The binder covers a largely helical surface on a trigger factor C-terminal domain-containing protein from a marine sediment metagenome, where aromatic side chains lie among charged ones.

Target sequence: MTLIVNGEKIEDSIIQQEAERLRPSYEQAFKDMDPKEREAQLLDWSRENVIERVLINQEAKKNDDPIPEAPRARPESSCESSAH

Starting nanobody: QVQLVESGGGLVQAGDSLRLSCAASGRIFIIRLQGWFRQAPGKERERVASIYTSDGSTDYADSVKGRFTISRDNAKRTLYLQMNTLKPEDTAVYYCAAIDADIETYWGQGTQVTVSS

Here is the predicted structure of the unmutated complex.
């Protein structure tokens, strides 16, 4: 399945790369979960991370490139603007 | 910098209800999973309930299924635990936890729940 965020295509290899980055910590944290559910959740976790990273990068470039009006809605992505 | 603050604990009678709240303050990270844990004196900390923020799916410990309900109010950034039909065995310190996008875990300081017979 092709992931597109505000017109930007995201390659599956980027999602898999994120999954492998998280895997050591993730498997330690969820060692008691069913292995099939654990793998599915890791991939979902990784996809959401990549989407957010892309949204943040697109927002950082908004003065240079127009950003589409309706980004994929991710309530968590707006939290970064209030950092201490 | 991130602070989780539990509230709503107290002393109640067996059969009573309580609702715990957990408010996040400070720098807001992207949270993927939230949950409630509890620890009674002399026992290991155990997971009570959890909620996945992406799809709202929940999971409960067998000992609380049907009696406890975890929920979120996204607008208030508040996690709740509704505890019904409380038993003396539910007596514990209850902790709120959150796990962020990078698998960093944040804990609150805990709130005491005491259920007398």
């Amino acid at each position: 399945m092709t992931l597109i965020v505000n017109g930007e295509k995201i390659e599956d290899s980027i999602i898999q790369q994120e999954a492998e980055r998280l895997r050591p910590s993730y498997e330690q944290a969820f060692k008691d979960m069913d292995p099939k559910e654990r793998e599915a959740q890791l991939l979902d976790w990784s996809r959401e991370n990549v989407i957010e990273r892309v949204l943040i990068n697109q927002e950082a470039k908004k003065n240079d490139d127009p950003i589409p009006e309706a980004p994929r809605a991710r309530p968590e992505s707006s939290c970064e603007s209030s950092a201490h | 910098q991130v602070q989780l603050v539990e509230s709503g604990g107290g002393l109640v009678q067996a059969g009573d209800s309580l609702r715990l709240s957990c408010a996040a303050s400070g720098r807001i990270f992207i949270i993927r999973l939230q949950g409630w844990f509890r620890q009674a004196p002399g026992k290991e900390r155990e997971r009570v309930a959890s909620i996945y923020t992406s799809d709202g799916s929940t999971d409960y410990a067998d000992s609380v299924k049907g009696r406890f309900t975890i929920s979120r109010d996204n607008a208030k950034r508040t996690l709740y635990l509704q505890m019904n039909t409380l038993k003396p065995e539910d007596t514990a310190v209850y902790y709120c936890a959150a796990i962020d996008a990078d698998i960093e875990t944040y804990w609150g300081q805990g709130t005491q729940v005491t259920v007398s017979s």

Residues are numbered sequentially along each chain, not by an antibody scheme. All structures and binding changes are computed, and none has been checked by measurement. Each round edits the binder and is compared with the baseline, the best design so far.

## Round 1: position 103

Q: Classify the predicted effect of I103W on affinity: enhancing, neutral or detrimental?

A: Strongly detrimental. The binder's Ile103, in CDR3, nestles against the target's Ser25, Tyr26 and Trp45. With tryptophan, no reliable binding pose emerges, suggesting that the ring is too large for this spot.

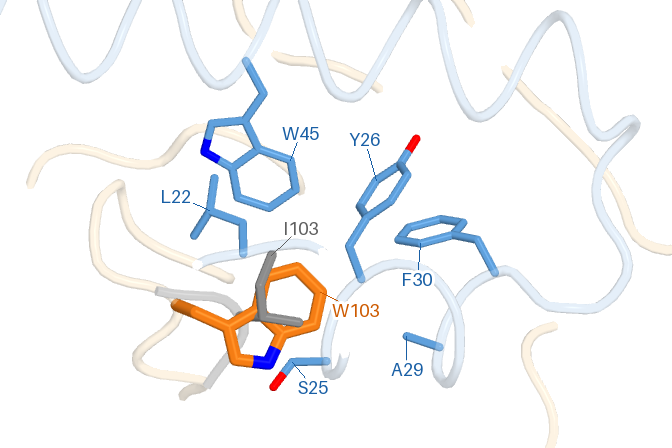
I103W, with the old side chain gray, the new one orange, and target residues including Ser25, Tyr26 and Trp45 blue. Here and below, any dashes link polar atoms that lie close in one sampled model; the text follows the consensus of the predictions, so the two can differ.

## Round 2: positions 30 and 103

Q: Does I30K/I103V retain, exceed or fall short of the baseline's predicted binding?

A: It exceeds it, and both edits carry forward. In CDR1, Lys30 keeps isoleucine's contact with the target's Glu52 and adds a salt bridge. The smaller Val103 keeps its neighbors and also reaches the target's Leu22. The pose shifts, costing hydrogen bonds from the binder's Arg32 to the target's Glu48 backbone and from the binder's Tyr52 to the target's Asp44. Neither edit can be credited alone.

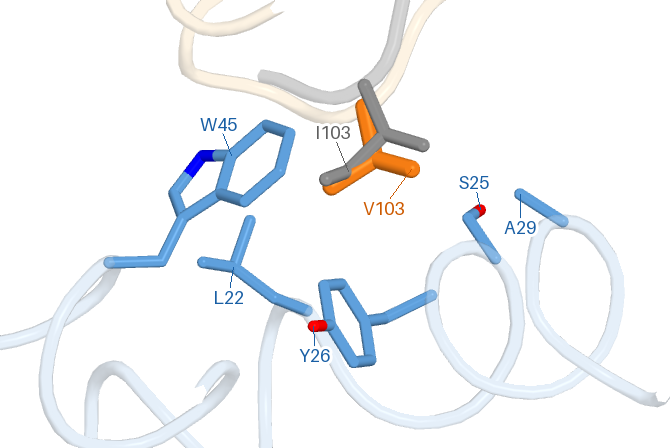
I103V beside the target's Leu22, Ser25, Tyr26 and Trp45.

## Round 3: position 101

Q: What is A101P predicted to do to the interaction?

A: It loosens it greatly. The backbone of the binder's Ala101, in CDR3, hydrogen-bonds to the target's Trp45 and Asn49, whereas the variant has no dependable pose. Proline restricts the backbone, which may not suit the loop in this baseline.

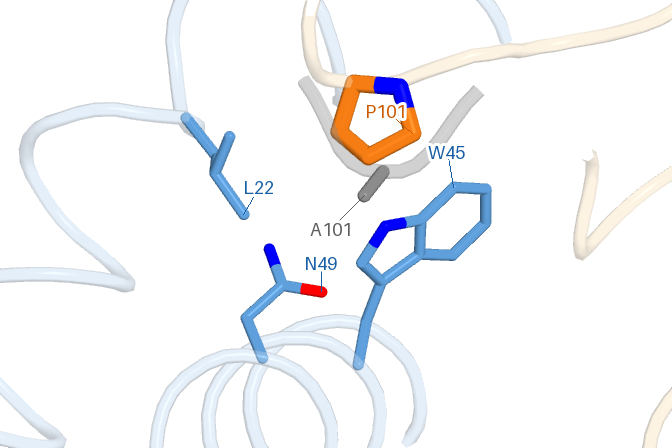
A101P laid onto the earlier pose, near the target's Leu22, Trp45 and Asn49.

## Round 4: positions 101 and 102

Q: Is A101I/D102P expected to be enhancing, neutral or detrimental?

A: Strongly detrimental, with no credible pose. Besides altering position 101, it removes the binder's Asp102, which lies near the target's like-charged Glu18 but forms a salt bridge with its Arg21. Lost charge, added bulk or a stiffer loop could each be responsible.

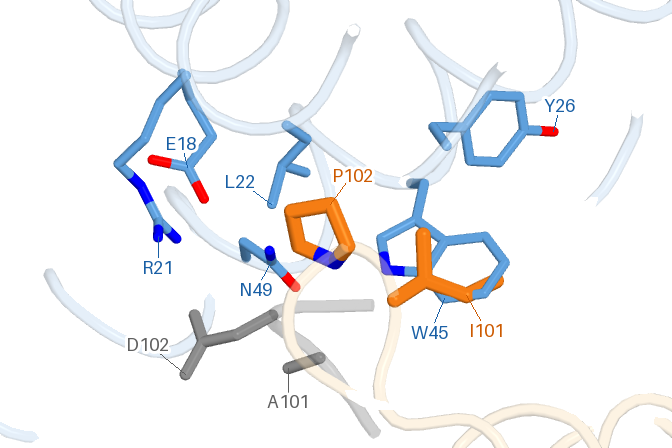
A101I/D102P laid onto the earlier pose, near the target's Glu18, Arg21, Trp45 and Asn49.

## Round 5: position 32

Q: Does R32H retain, exceed or fall short of the baseline's modelled binding?

A: It falls far short. Like arginine, histidine at this CDR1 position rests against the target's Trp45 and Glu48 and hydrogen-bonds to Asn49. The salt bridge to the target's Glu52 disappears, however, so arginine's reach and charge probably matter.

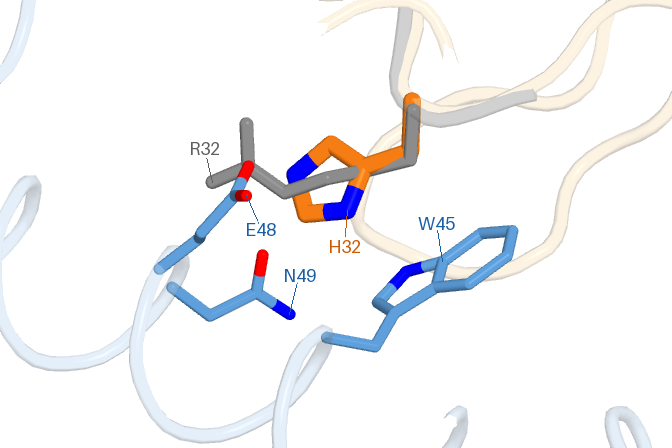
R32H, with the old binder laid onto the new pose, beside the target's Trp45, Glu48 and Asn49.

## Round 6: position 102

Q: Say what D102Y does to the computed interaction.

A: It loosens it sharply. Tyrosine only grazes the target's Arg21 and Leu22. Losing aspartate's salt bridge to Arg21 apparently outweighs any relief from repulsion by the target's Glu18.

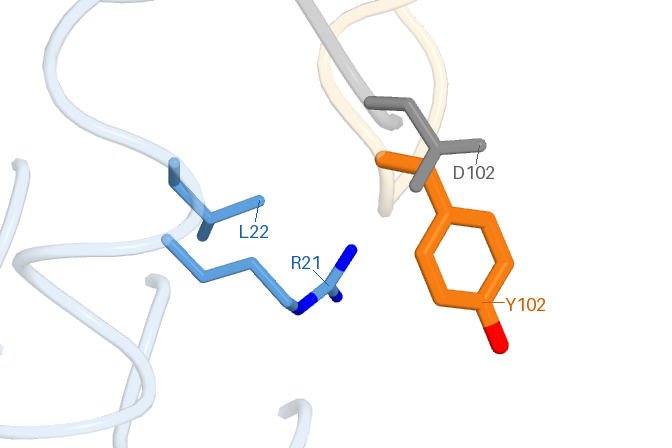
D102Y beside the target's Arg21 and Leu22.

## Round 7: position 104

Q: Classify the predicted effect of E104N on affinity.

A: Neutral, so the baseline stays. Neither glutamate nor asparagine at this CDR3 position makes lasting contact with the target, which probably explains why removing the charge matters little.

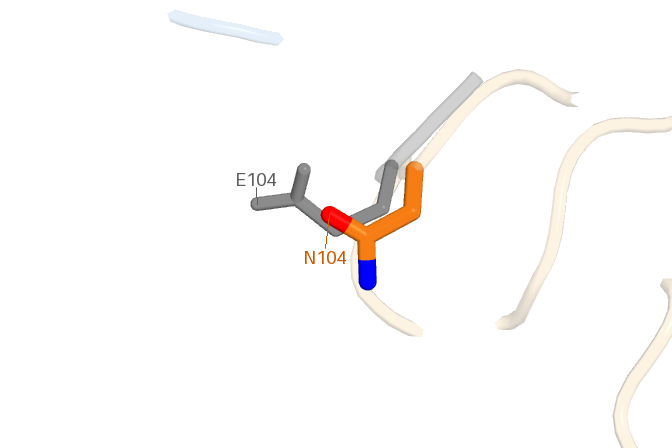
E104N, with no target residue close enough to draw.

## Round 8: position 105

Q: Does T105I retain, exceed or fall short of the baseline's predicted binding?

A: It exceeds it and is kept. In CDR3, Thr105 has no steady partner, while isoleucine brushes the target's Ala29. Elsewhere, the binder's Ser54 gains a hydrogen bond to the target's Glu48. With so light a direct contact, the benefit may be partly indirect.

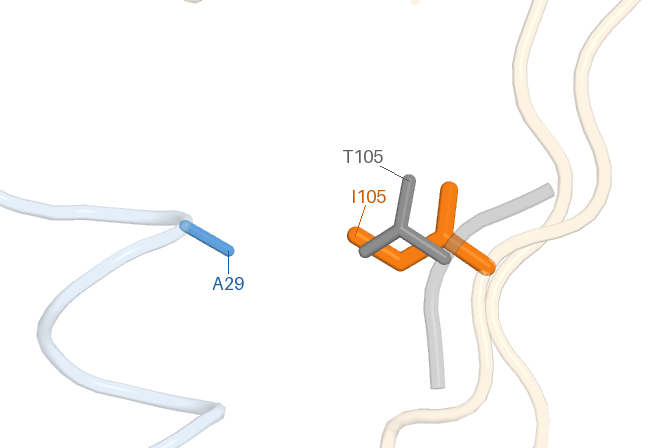
T105I near the target's Ala29.

## Round 9: position 101

Q: What is A101P predicted to do to the interaction now that the baseline carries Ile105?

A: It tightens it, and proline carries forward. The backbone hydrogen bonds to the target's Trp45 and Asn49 persist. Only T105I separates this baseline from that of round 3, so proline's effect seems to depend on the surrounding loop. The contacts do not explain the reversal.

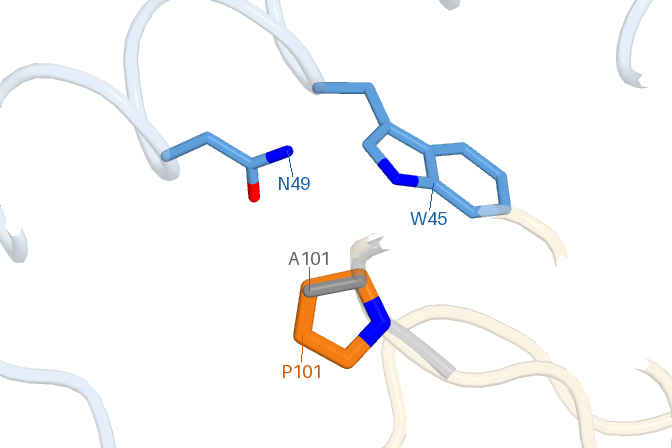
A101P beside the target's Trp45 and Asn49.

## Round 10: position 32

Q: Is R32F expected to be enhancing, neutral or detrimental?

A: Strongly detrimental, leaving no trustworthy pose. Phenylalanine can reproduce neither arginine's hydrogen bond to the target's Asn49 nor its salt bridge to Glu52. As with histidine, a ring seems a poor substitute for a long cation beside this acidic patch.

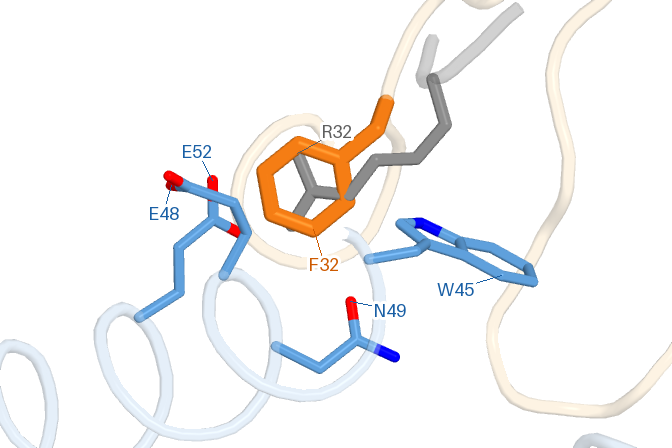
R32F near the target's Trp45, Glu48, Asn49 and Glu52.

## Round 11: position 52

Q: How does Y52I compare with the baseline in modelled binding?

A: It falls short. The binder's Tyr52, in CDR2, lies against the target's Gln41, Asp44 and Trp45, and in this baseline hydrogen-bonds to Asp44 and the Trp45 backbone. Isoleucine, shorter and lacking a hydroxyl, merely skims Gln41. The binder's Asp59 also loses touch with the target's Met33.

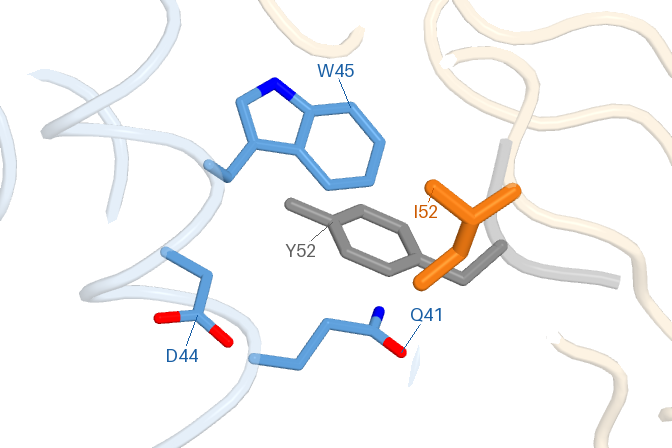
Y52I beside the target's Gln41, Asp44 and Trp45.

## Round 12: position 30

Q: Say what K30Y does to the computed interaction.

A: It loosens it. The binder's Lys30 lies along the target's Glu52 and pairs with its charge, while tyrosine finds no steady partner. This supports a useful role for lysine, though it does not settle which edit drove round 2.

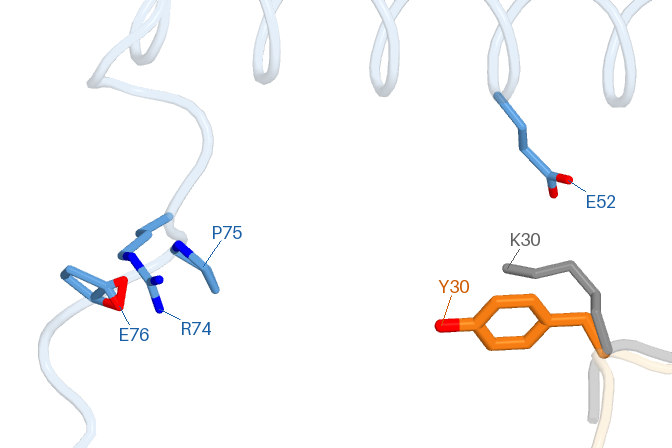
K30Y near the target's Glu52, Arg74, Pro75 and Glu76.

## Round 13: position 99

Q: Classify the predicted effect of I99D on affinity.

A: Strongly detrimental, with no convincing pose. The binder's Ile99, in CDR3, sits against the target's Phe30 and Trp45. Aspartate would put a charge against those rings, probably giving up water with no partner to compensate.

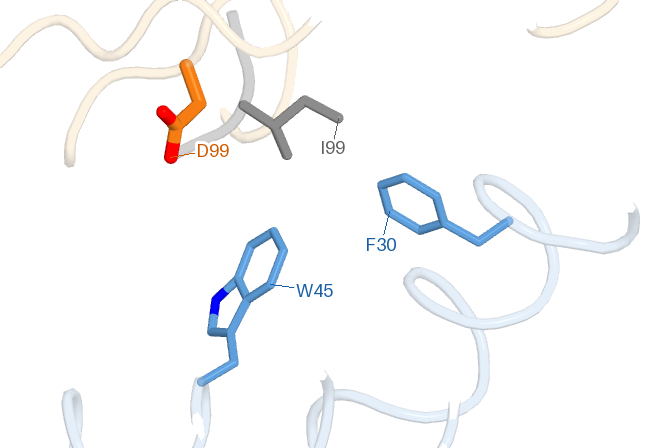
I99D laid onto the earlier pose, beside the target's Phe30 and Trp45.

## Round 14: positions 54 and 105

Q: Does S54I/I105V retain, exceed or fall short of the baseline's predicted binding?

A: It falls far short, and no reliable pose is found. In the baseline, the binder's Ser54, in CDR2, now hydrogen-bonds to the target's Asp44, and Ile105 lightly touches the target's Ala29. Greasy bulk may be unwelcome beside the acid, or shortening residue 105 may unsettle CDR3; the pair cannot distinguish these.

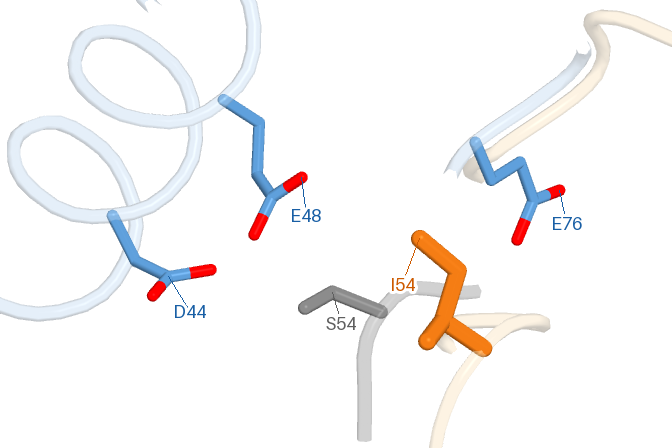
S54I laid onto the earlier pose, near the target's Asp44, Glu48 and Glu76.

## Round 15: position 33

Q: What is L33S predicted to do to the interaction?

A: It tightens it and joins the baseline. In CDR1, Leu33 touches the target's Phe30 and Trp45, while serine touches only Trp45. In the framework, the binder's Arg47 loses a salt bridge to the target's Asp32, and the binder's Glu46 comes near that same acid. These changes look unfavorable and do not account for the gain.

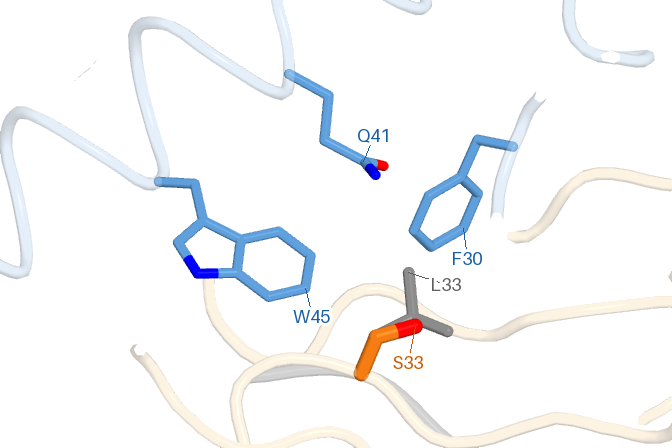
L33S near the target's Phe30, Gln41 and Trp45.

## Round 16: position 54

Q: Is S54A expected to be enhancing, neutral or detrimental?

A: Neutral, and serine stays. Alanine trades the hydrogen bond to the target's Asp44 for contact with its Glu48. That bond thus seems dispensable, making its loss alone an unlikely explanation for round 14.

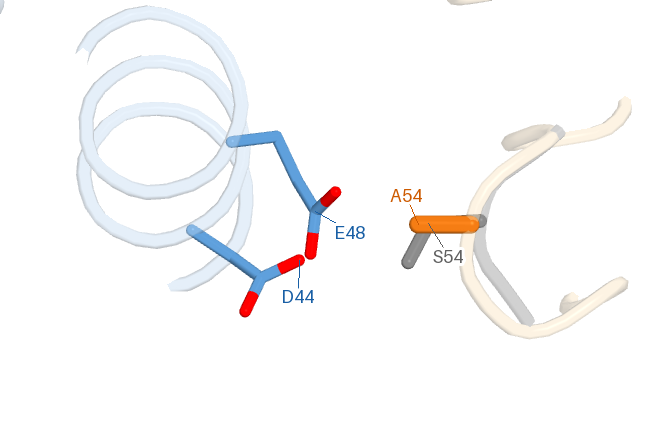
S54A beside the target's Asp44 and Glu48.

## Round 17: position 101

Q: Does P101K retain, exceed or fall short of the baseline's modelled binding?

A: It retains it, and proline stays. Lysine preserves the backbone hydrogen bonds to the target's Trp45 and Asn49, although it approaches the target's like-charged Arg21. In this baseline, the backbone seems to matter more than the side chain.

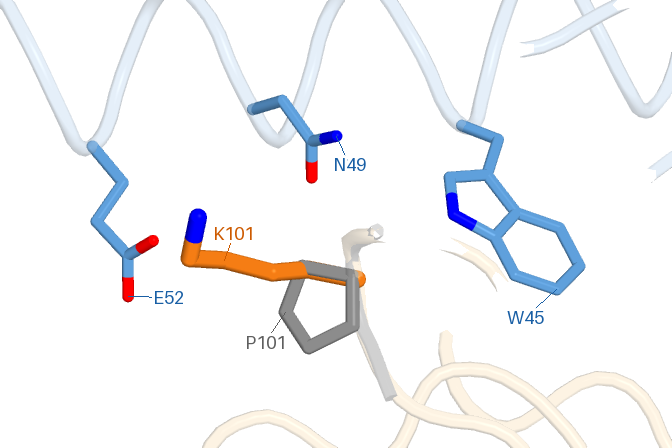
P101K near the target's Trp45, Asn49 and Glu52.

## Round 18: position 102

Q: Say what D102R does to the computed interaction.

A: It loosens it drastically, leaving no dependable pose. Arginine might in principle pair with the target's Glu18, but it replaces the salt bridge to the target's Arg21 with likely repulsion. As in round 6, the acid appears to be needed.

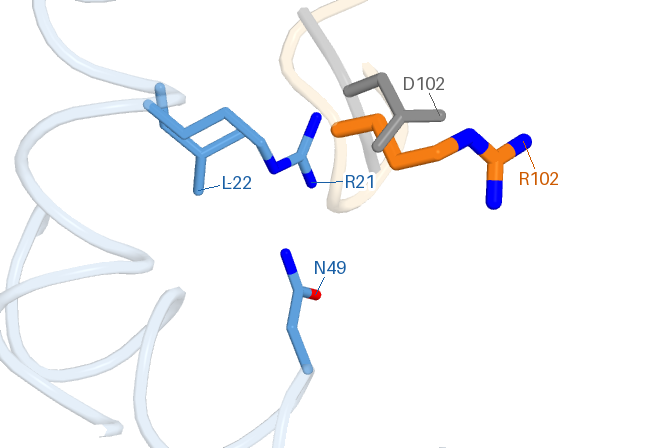
D102R near the target's Arg21, Leu22 and Asn49.

## The resulting design

The best design carries I30K/L33S/A101P/I103V/T105I. It is predicted to bind far better than the start, and its interface is modelled with confidence.

Final sequence: QVQLVESGGGLVQAGDSLRLSCAASGRIFKIRSQGWFRQAPGKERERVASIYTSDGSTDYADSVKGRFTISRDNAKRTLYLQMNTLKPEDTAVYYCAAIDPDVEIYWGQGTQVTVSS

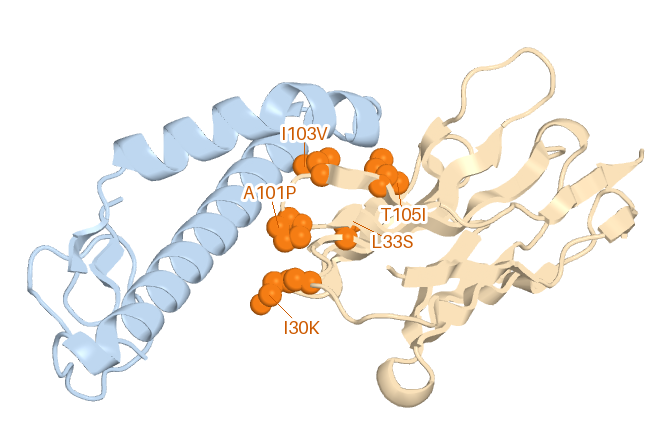
The final complex, with the target pale blue, the binder pale orange and side chains that differ from the start as orange spheres.

## What this target wants

The predictions favor a binder gathered around the target's Trp45. On the binder, that means a hydrophobic Ile99, a compact aliphatic residue such as Val103, Tyr52 with its ring and hydroxyl, and a backbone at 101 placed to hydrogen-bond with the target's Trp45 and Asn49.

Around this core, they favor complementary charges: the binder's Lys30 and Arg32 toward the target's acidic Glu48 and Glu52, and the binder's Asp102 against the target's Arg21. Binder positions 33 and 105 do better with serine and isoleucine, respectively, for less clear reasons. Position 54 accepts serine or alanine, 104 tolerates losing its charge, and proline at 101 helps only with Ile105 present.

The modelled results argue against aromatic rings at binder positions 30 and 32, tryptophan at 103, an acid at 99, trading Tyr52 for isoleucine, and giving up the negative charge at 102.